# Designing a minibinder against a bacteriocin transport accessory protein

The target is a bacteriocin transport accessory protein from Bacillota: MIATYEENVVRFDKINSTKAQELIKGEGEAVIYIGKAVCPYCQIFIKKLKKIAEETNTHIYYVNSVEQSDMAGITAFRNEYGIPTVPGFIYTNGDTVTVKCDSSMSEEEIKSFMNK

The starting design is a 75-residue minibinder: NLANAADLELDIYLDKKGRARVILSYRGVELVRESMPAEESVYEILRYLARRYRRLKRQGASADEIANFVKNAFQ

The site centres on the target's helical P40, Y41, Q43, I44 and K47, flanked by its N-terminus and loops containing K36 to C39 and P84 to V86. The binder meets it with strand 3, the following loop and two helices. Substitutions always refer to the binder, and each trial starts from and is compared with the best design so far. All structures and binding effects here come from computation, not measurement.

## Trial 1: A73V

A73, in helix 2, grazes the target's K36, V38, C39 and P40. What does a larger, branched side chain do?

Result: A73V ranks better and is kept. Valine's contacts remain marginal, so they do not explain the gain. Elsewhere, binder V42 gains contact with target P40, while binder E44 loses its hydrogen bonds.

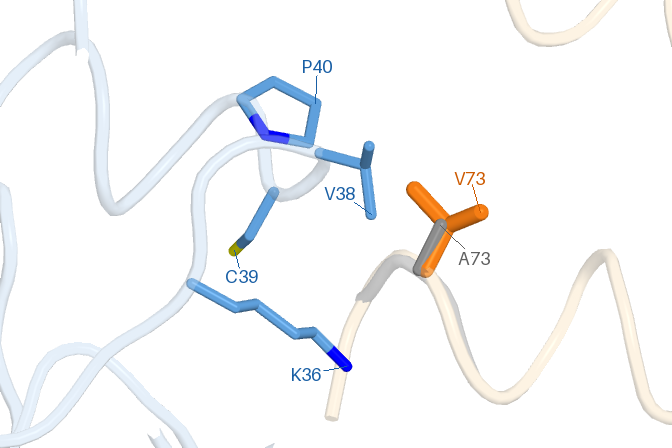
A73V beside target K36, V38, C39 and P40, with the old side chain gray, the new orange and target residues blue. The close-ups each come from a single predicted structure, whose polar contacts are dashed; some don't hold up in repeat predictions, and the text doesn't count them.

## Trial 2: F74Q

F74, in helix 2, rests against target P40 and Y41. Can polar glutamine take its place?

Result: The variant scores far below the best design so far, with no reliable binding pose. Proline and tyrosine rings suit an aromatic partner, which glutamine probably cannot imitate.

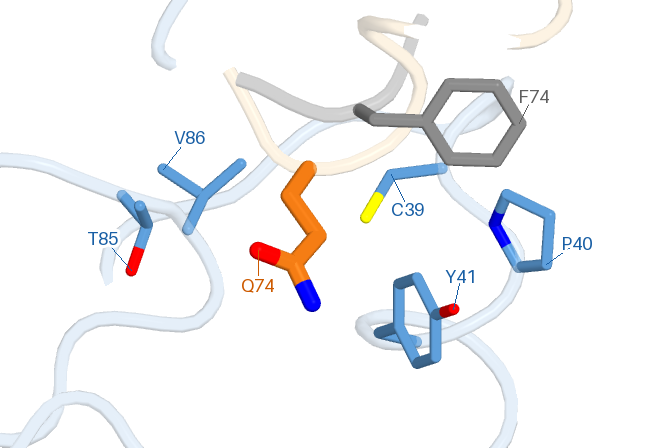
F74Q near target P40, Y41, T85 and V86.

## Trial 3: S41G and E44A

In helix 1, S41 leans on target Q43, and E44 now just brushes target T4. What happens when both shrink?

Result: The pair is predicted to bind more tightly and carries forward. G41 hardly reaches target Q43, A44 has no stable contact, and binder I45 regains contact with target C39. Trimming may help the helix settle, but neither substitution can be credited alone.

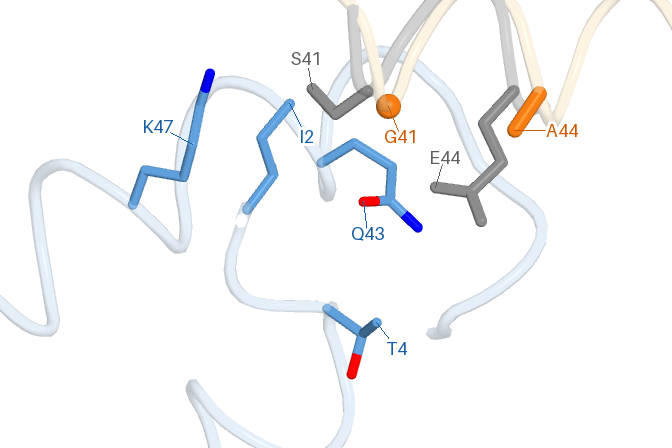
S41G and E44A near target I2, T4, Q43 and K47.

## Trial 4: S35A and E39D

The backbone of S35, in strand 3, hydrogen-bonds to target Y41, while loop residue E39 forms a salt bridge with target K47. How do two conservative substitutions fare?

Result: They rank far worse. D39 keeps the salt bridge, but A35 loses the hydrogen bond. Since alanine has the same backbone groups, the strand may have shifted, though either substitution could be responsible.

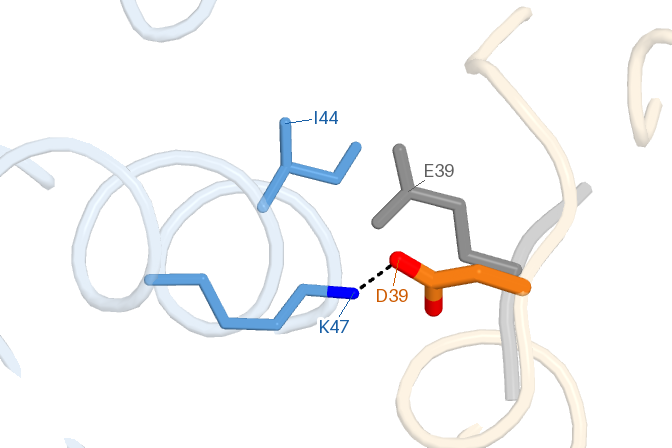
E39D beside target I44 and K47.

## Trial 5: E34F and G41H

E34, in strand 3, lies against target Y41 and hydrogen-bonds to it; G41 skims target Q43. What do rings bring to these positions?

Result: Predicted binding is much weaker, and the pose is uncertain. Phenylalanine cannot make glutamate's hydrogen bond, and histidine may crowd the helix.

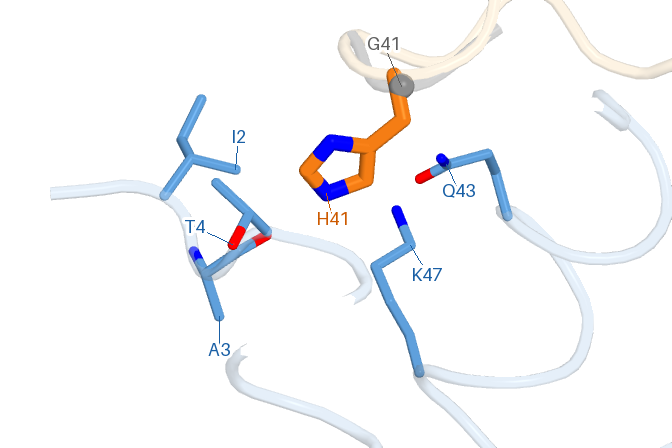
G41H, overlaid on the earlier design's pose, near target T4, Q43 and K47.

## Trial 6: I45S, Y53F and V73A

I45, in helix 1, covers target V38, C39, P40 and Q43. Y53 has no steady contact, and V73 grazes target K36 and V38 to P40. What follows from making all three smaller?

Result: The ranking is about level, so the variant is not kept. S45 hydrogen-bonds to target Q43 and the backbone of target A37, A73 meets target V38, and binder L46 reaches target P40. Binder E39 loses its salt bridge. Gains and losses may cancel.

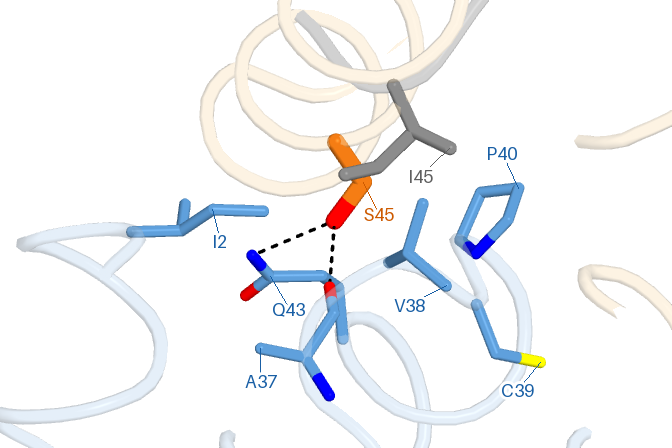
I45S among target A37, V38, C39, P40 and Q43.

## Trial 7: E34L, Y48F and V73K

E34 bonds to target Y41, Y48 in helix 1 sits on target V38, and V73 lies loosely beside target K36 and V38 to P40. How does the site take two less polar residues and a lysine?

Result: This variant scores far below the best design so far and has no dependable pose. Leucine cannot supply E34's hydrogen bond, and lysine may repel target K36, but the effects are inseparable here.

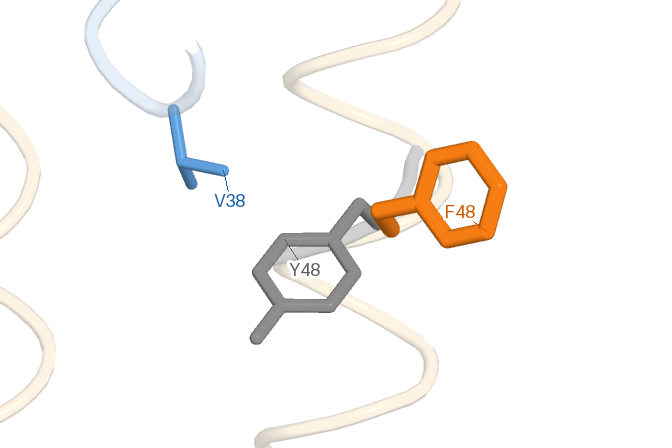
Y48F, overlaid on the earlier design's pose, beside target V38.

## Trial 8: E34K

E34 offers target Y41 both packing and a hydrogen bond. What does reversing its charge do?

Result: E34K is predicted to bind far more weakly. Lysine still lies against the tyrosine, but the hydrogen bond disappears. This single substitution suggests that the carboxylate, a good acceptor for a tyrosine hydroxyl, matters beyond packing.

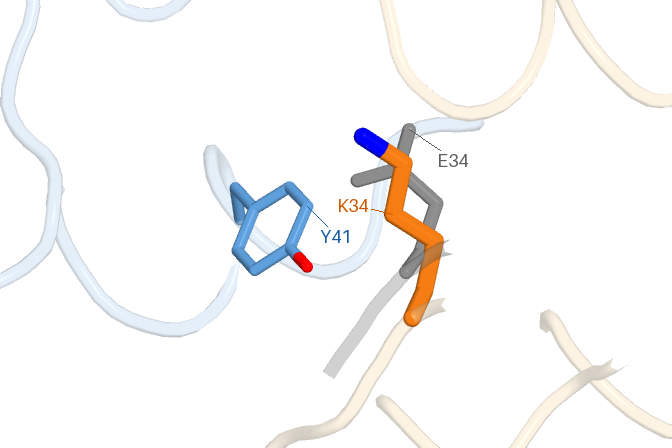
E34K beside target Y41.

## Trial 9: Q75W

The terminal Q75 lightly touches target K36, R78, T85 and V86. What does tryptophan make of this space?

Result: It ranks far worse. W75 makes a backbone hydrogen bond to target K36 and binder I45 reaches target M1, but binder Y48 leaves target V38. The bulky ring may nudge the binder out of position.

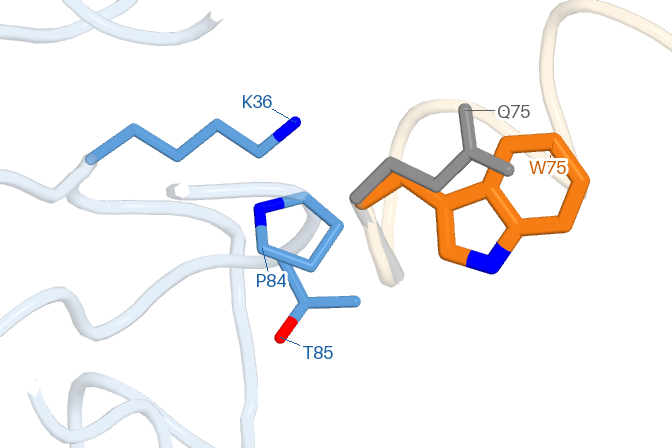
Q75W near target K36, P84 and T85.

## Trial 10: E34R, G41S and I45S

E34 bonds to target Y41, G41 skims target Q43, and I45 covers target V38 to P40 and Q43. How do an arginine and two serines compare?

Result: They score far below the best design so far. S41 meets target Q43 and S45 bonds to the backbone of target A37, but binder E39's salt bridge goes. R34 touches target Y41 without a hydrogen bond, as lysine did, making it a likely contributor.

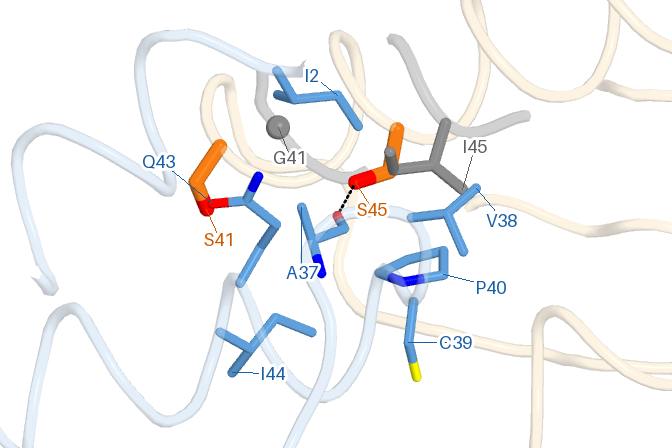
I45S and G41S near target A37, V38, P40 and Q43.

## Trial 11: I45A

I45 spans target V38, C39, P40 and Q43. What if only a methyl group remains?

Result: I45A is predicted to bind more tightly and becomes the best design so far. Alanine packs only against target P40, which binder L46 now also reaches. A small side chain may let the helix seat better around the proline.

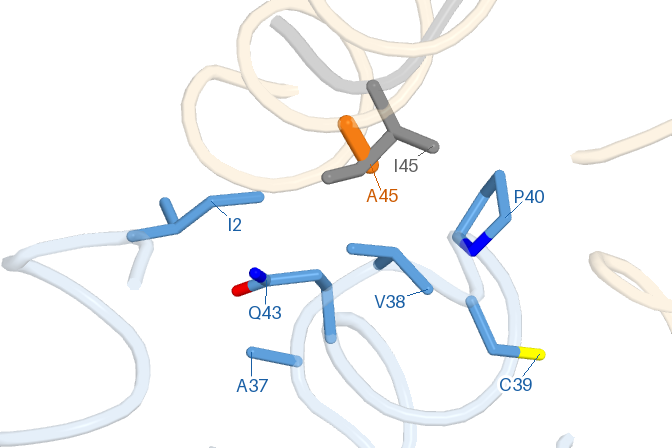
I45A among target V38, C39, P40 and Q43.

## Trial 12: E34R, E39K and L46I

E34 bonds to target Y41, E39 contacts target I44 and pairs with target K47, and L46 rests on target P40. What do two charge reversals and a leucine isomer do?

Result: The ranking is far worse, with no convincing pose. Position 34 again lacks its carboxylate, and K39 may repel target K47. The effect of L46I cannot be separated out.

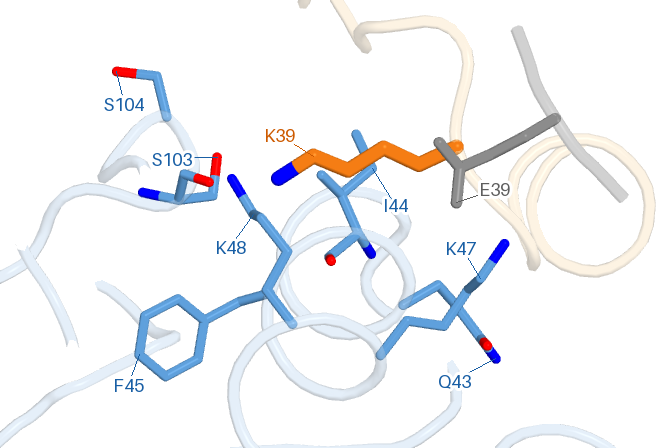
E39K, overlaid on the earlier design's pose, near target I44, K47 and K48.

## Trial 13: E34Y and M36F

E34 bonds to target Y41, and its strand neighbour M36 lies against target Y41 and I44. How do aromatics suit this patch?

Result: Much weaker binding is predicted. F36 contacts target P40 and Y41, but Y34 scarcely touches that tyrosine, and binder S35 loses its bond to it. Binder Q75's backbone bond moves from target R78 to K36. The rings may displace the strand.

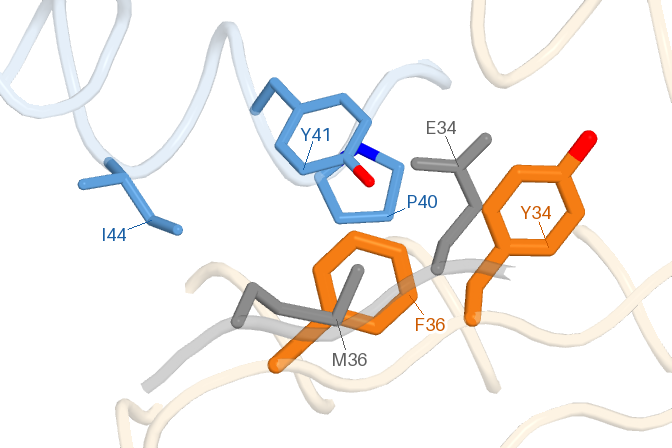
M36F and E34Y beside target P40, Y41 and I44.

## Trial 14: K16E

K16 sits in a loop with no lasting target contact. Does its charge matter?

Result: The variant scores about the same and is set aside. E16 makes no stable contact either, consistent with a position away from the interface.

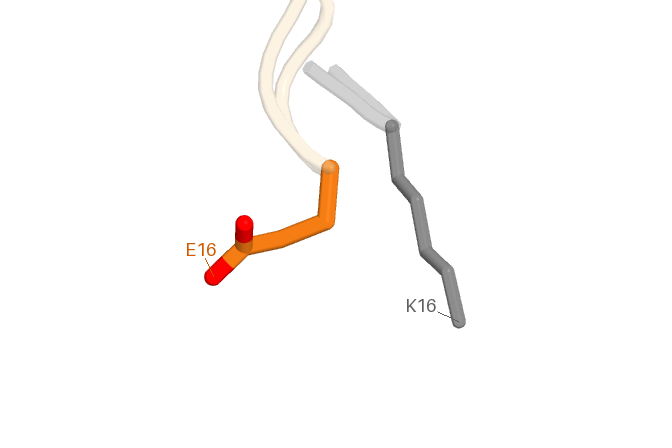
K16E, with no target residue close enough to be drawn.

## Trial 15: A44E, F69Y and K71I

A44 brushes target I2, while F69 and K71, in helix 2, make no steady contact. What happens when glutamate returns alongside two substitutions off the interface?

Result: The variant ranks better, and all three carry forward. E44 lies against target I2 and T4 and hydrogen-bonds to target T4, Q43 and the backbone of A3 and T4. Binder G41's backbone bonds to target Q43, and binder Y48 reaches target I2, though binder E39 loses its salt bridge. E44's network is a plausible cause, but Y69 and I71 could help indirectly.

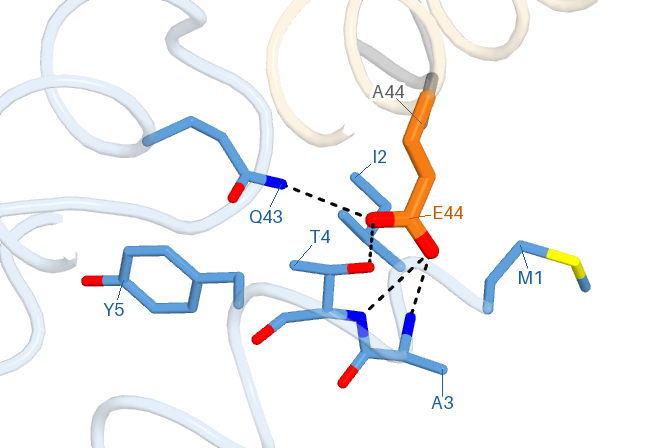
A44E beside target I2, A3, T4 and Q43.

## Trial 16: S35W, E39V and E44I

S35's backbone bonds to target Y41, E39 now only grazes target I44 and K47, and E44 bonds to target A3, T4 and Q43. What if all three turn hydrophobic?

Result: They score far below the best design so far, leaving no trustworthy pose. Isoleucine cannot reproduce E44's hydrogen bonds, and tryptophan may disturb the strand.

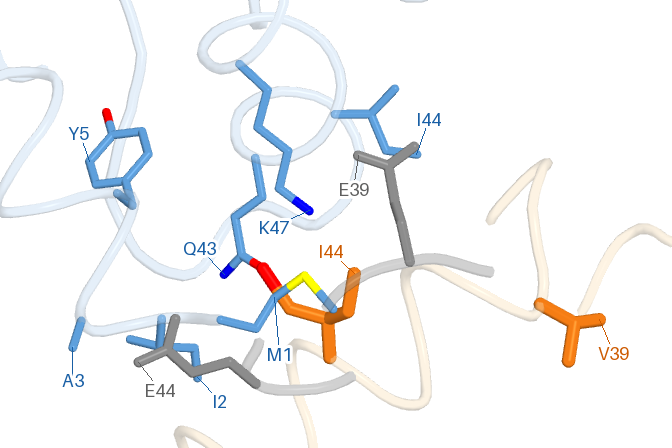
E44I and E39V near target I2, A3, Q43, I44 and K47.

## Trial 17: Y48F

Y48 lies across target M1, I2 and V38. What is its hydroxyl worth?

Result: Predicted binding is essentially unchanged, and tyrosine stays. F48 retains target I2 and V38 but loses M1, while binder V73 gains target V38. The ring seems to do most of the work, so Y48F probably did not drive the loss in trial 7.

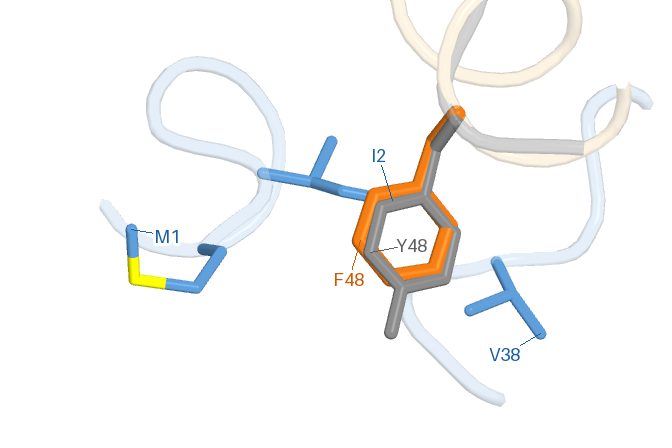
Y48F beside target M1, I2 and V38.

## Trial 18: E39Y, G41L and Q75M

E39 grazes target I44 and K47. G41's backbone bonds to target Q43, and Q75's to target R78 and V86. How do more hydrophobic side chains fare here?

Result: The variant ranks far worse, and its pose is unresolved. Leucine may crowd target Q43, but any of the three could contribute.

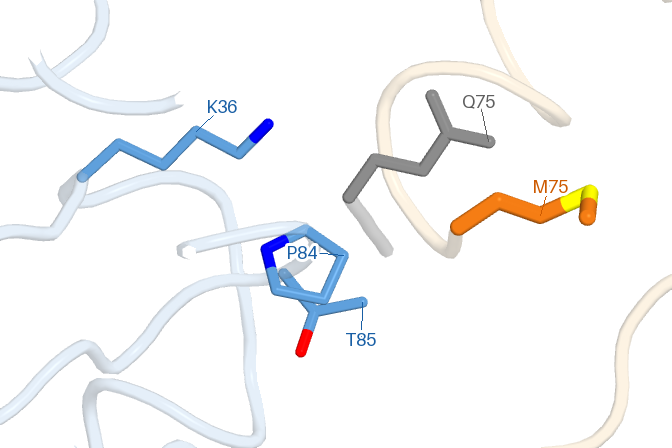
Q75M, overlaid on the earlier design's pose, near target K36, P84 and T85.

## The final design

The overall best, from trial 15, carries S41G, I45A, F69Y, K71I and A73V: NLANAADLELDIYLDKKGRARVILSYRGVELVRESMPAEEGVYEALRYLARRYRRLKRQGASADEIANYVINVFQ

It ranks far better than the start, and its interface is predicted with confidence.

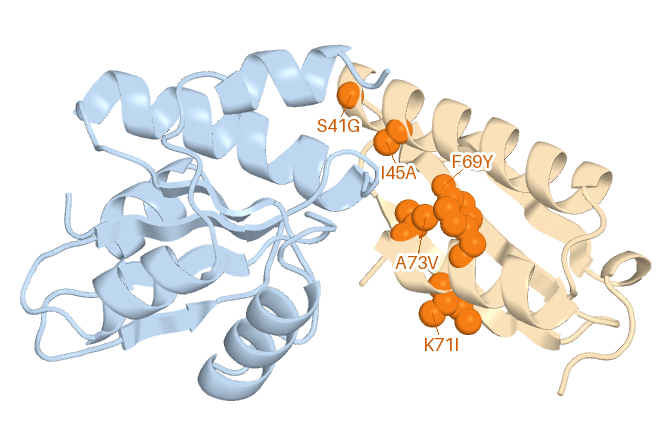
The final complex, target pale blue and binder pale orange, with side chains that differ from the start as orange spheres.

## What this target wants

The predictions favor a hydrophobic cradle for target P40, Y41 and I44, built from binder M36, P37, V42, A45, L46 and F74. Position 74 favors its aromatic ring over glutamine, and position 45 favors alanine over isoleucine. At 48, either tyrosine or phenylalanine covers target I2 and V38.

Hydrogen bonds surround this core. E34 and the S35 backbone hold target Y41, E44 engages the target's N-terminus and Q43, and the backbones of G41, N72 and Q75 reach target Q43, K36, R78 and V86. The salt bridge to target K47 appears dispensable.

The predictions argue against replacing E34, since every variant that did so ranks far worse, and against tryptophan at 75. Bulk at 35 or 41 also looks unfavorable, though it appears only alongside other substitutions.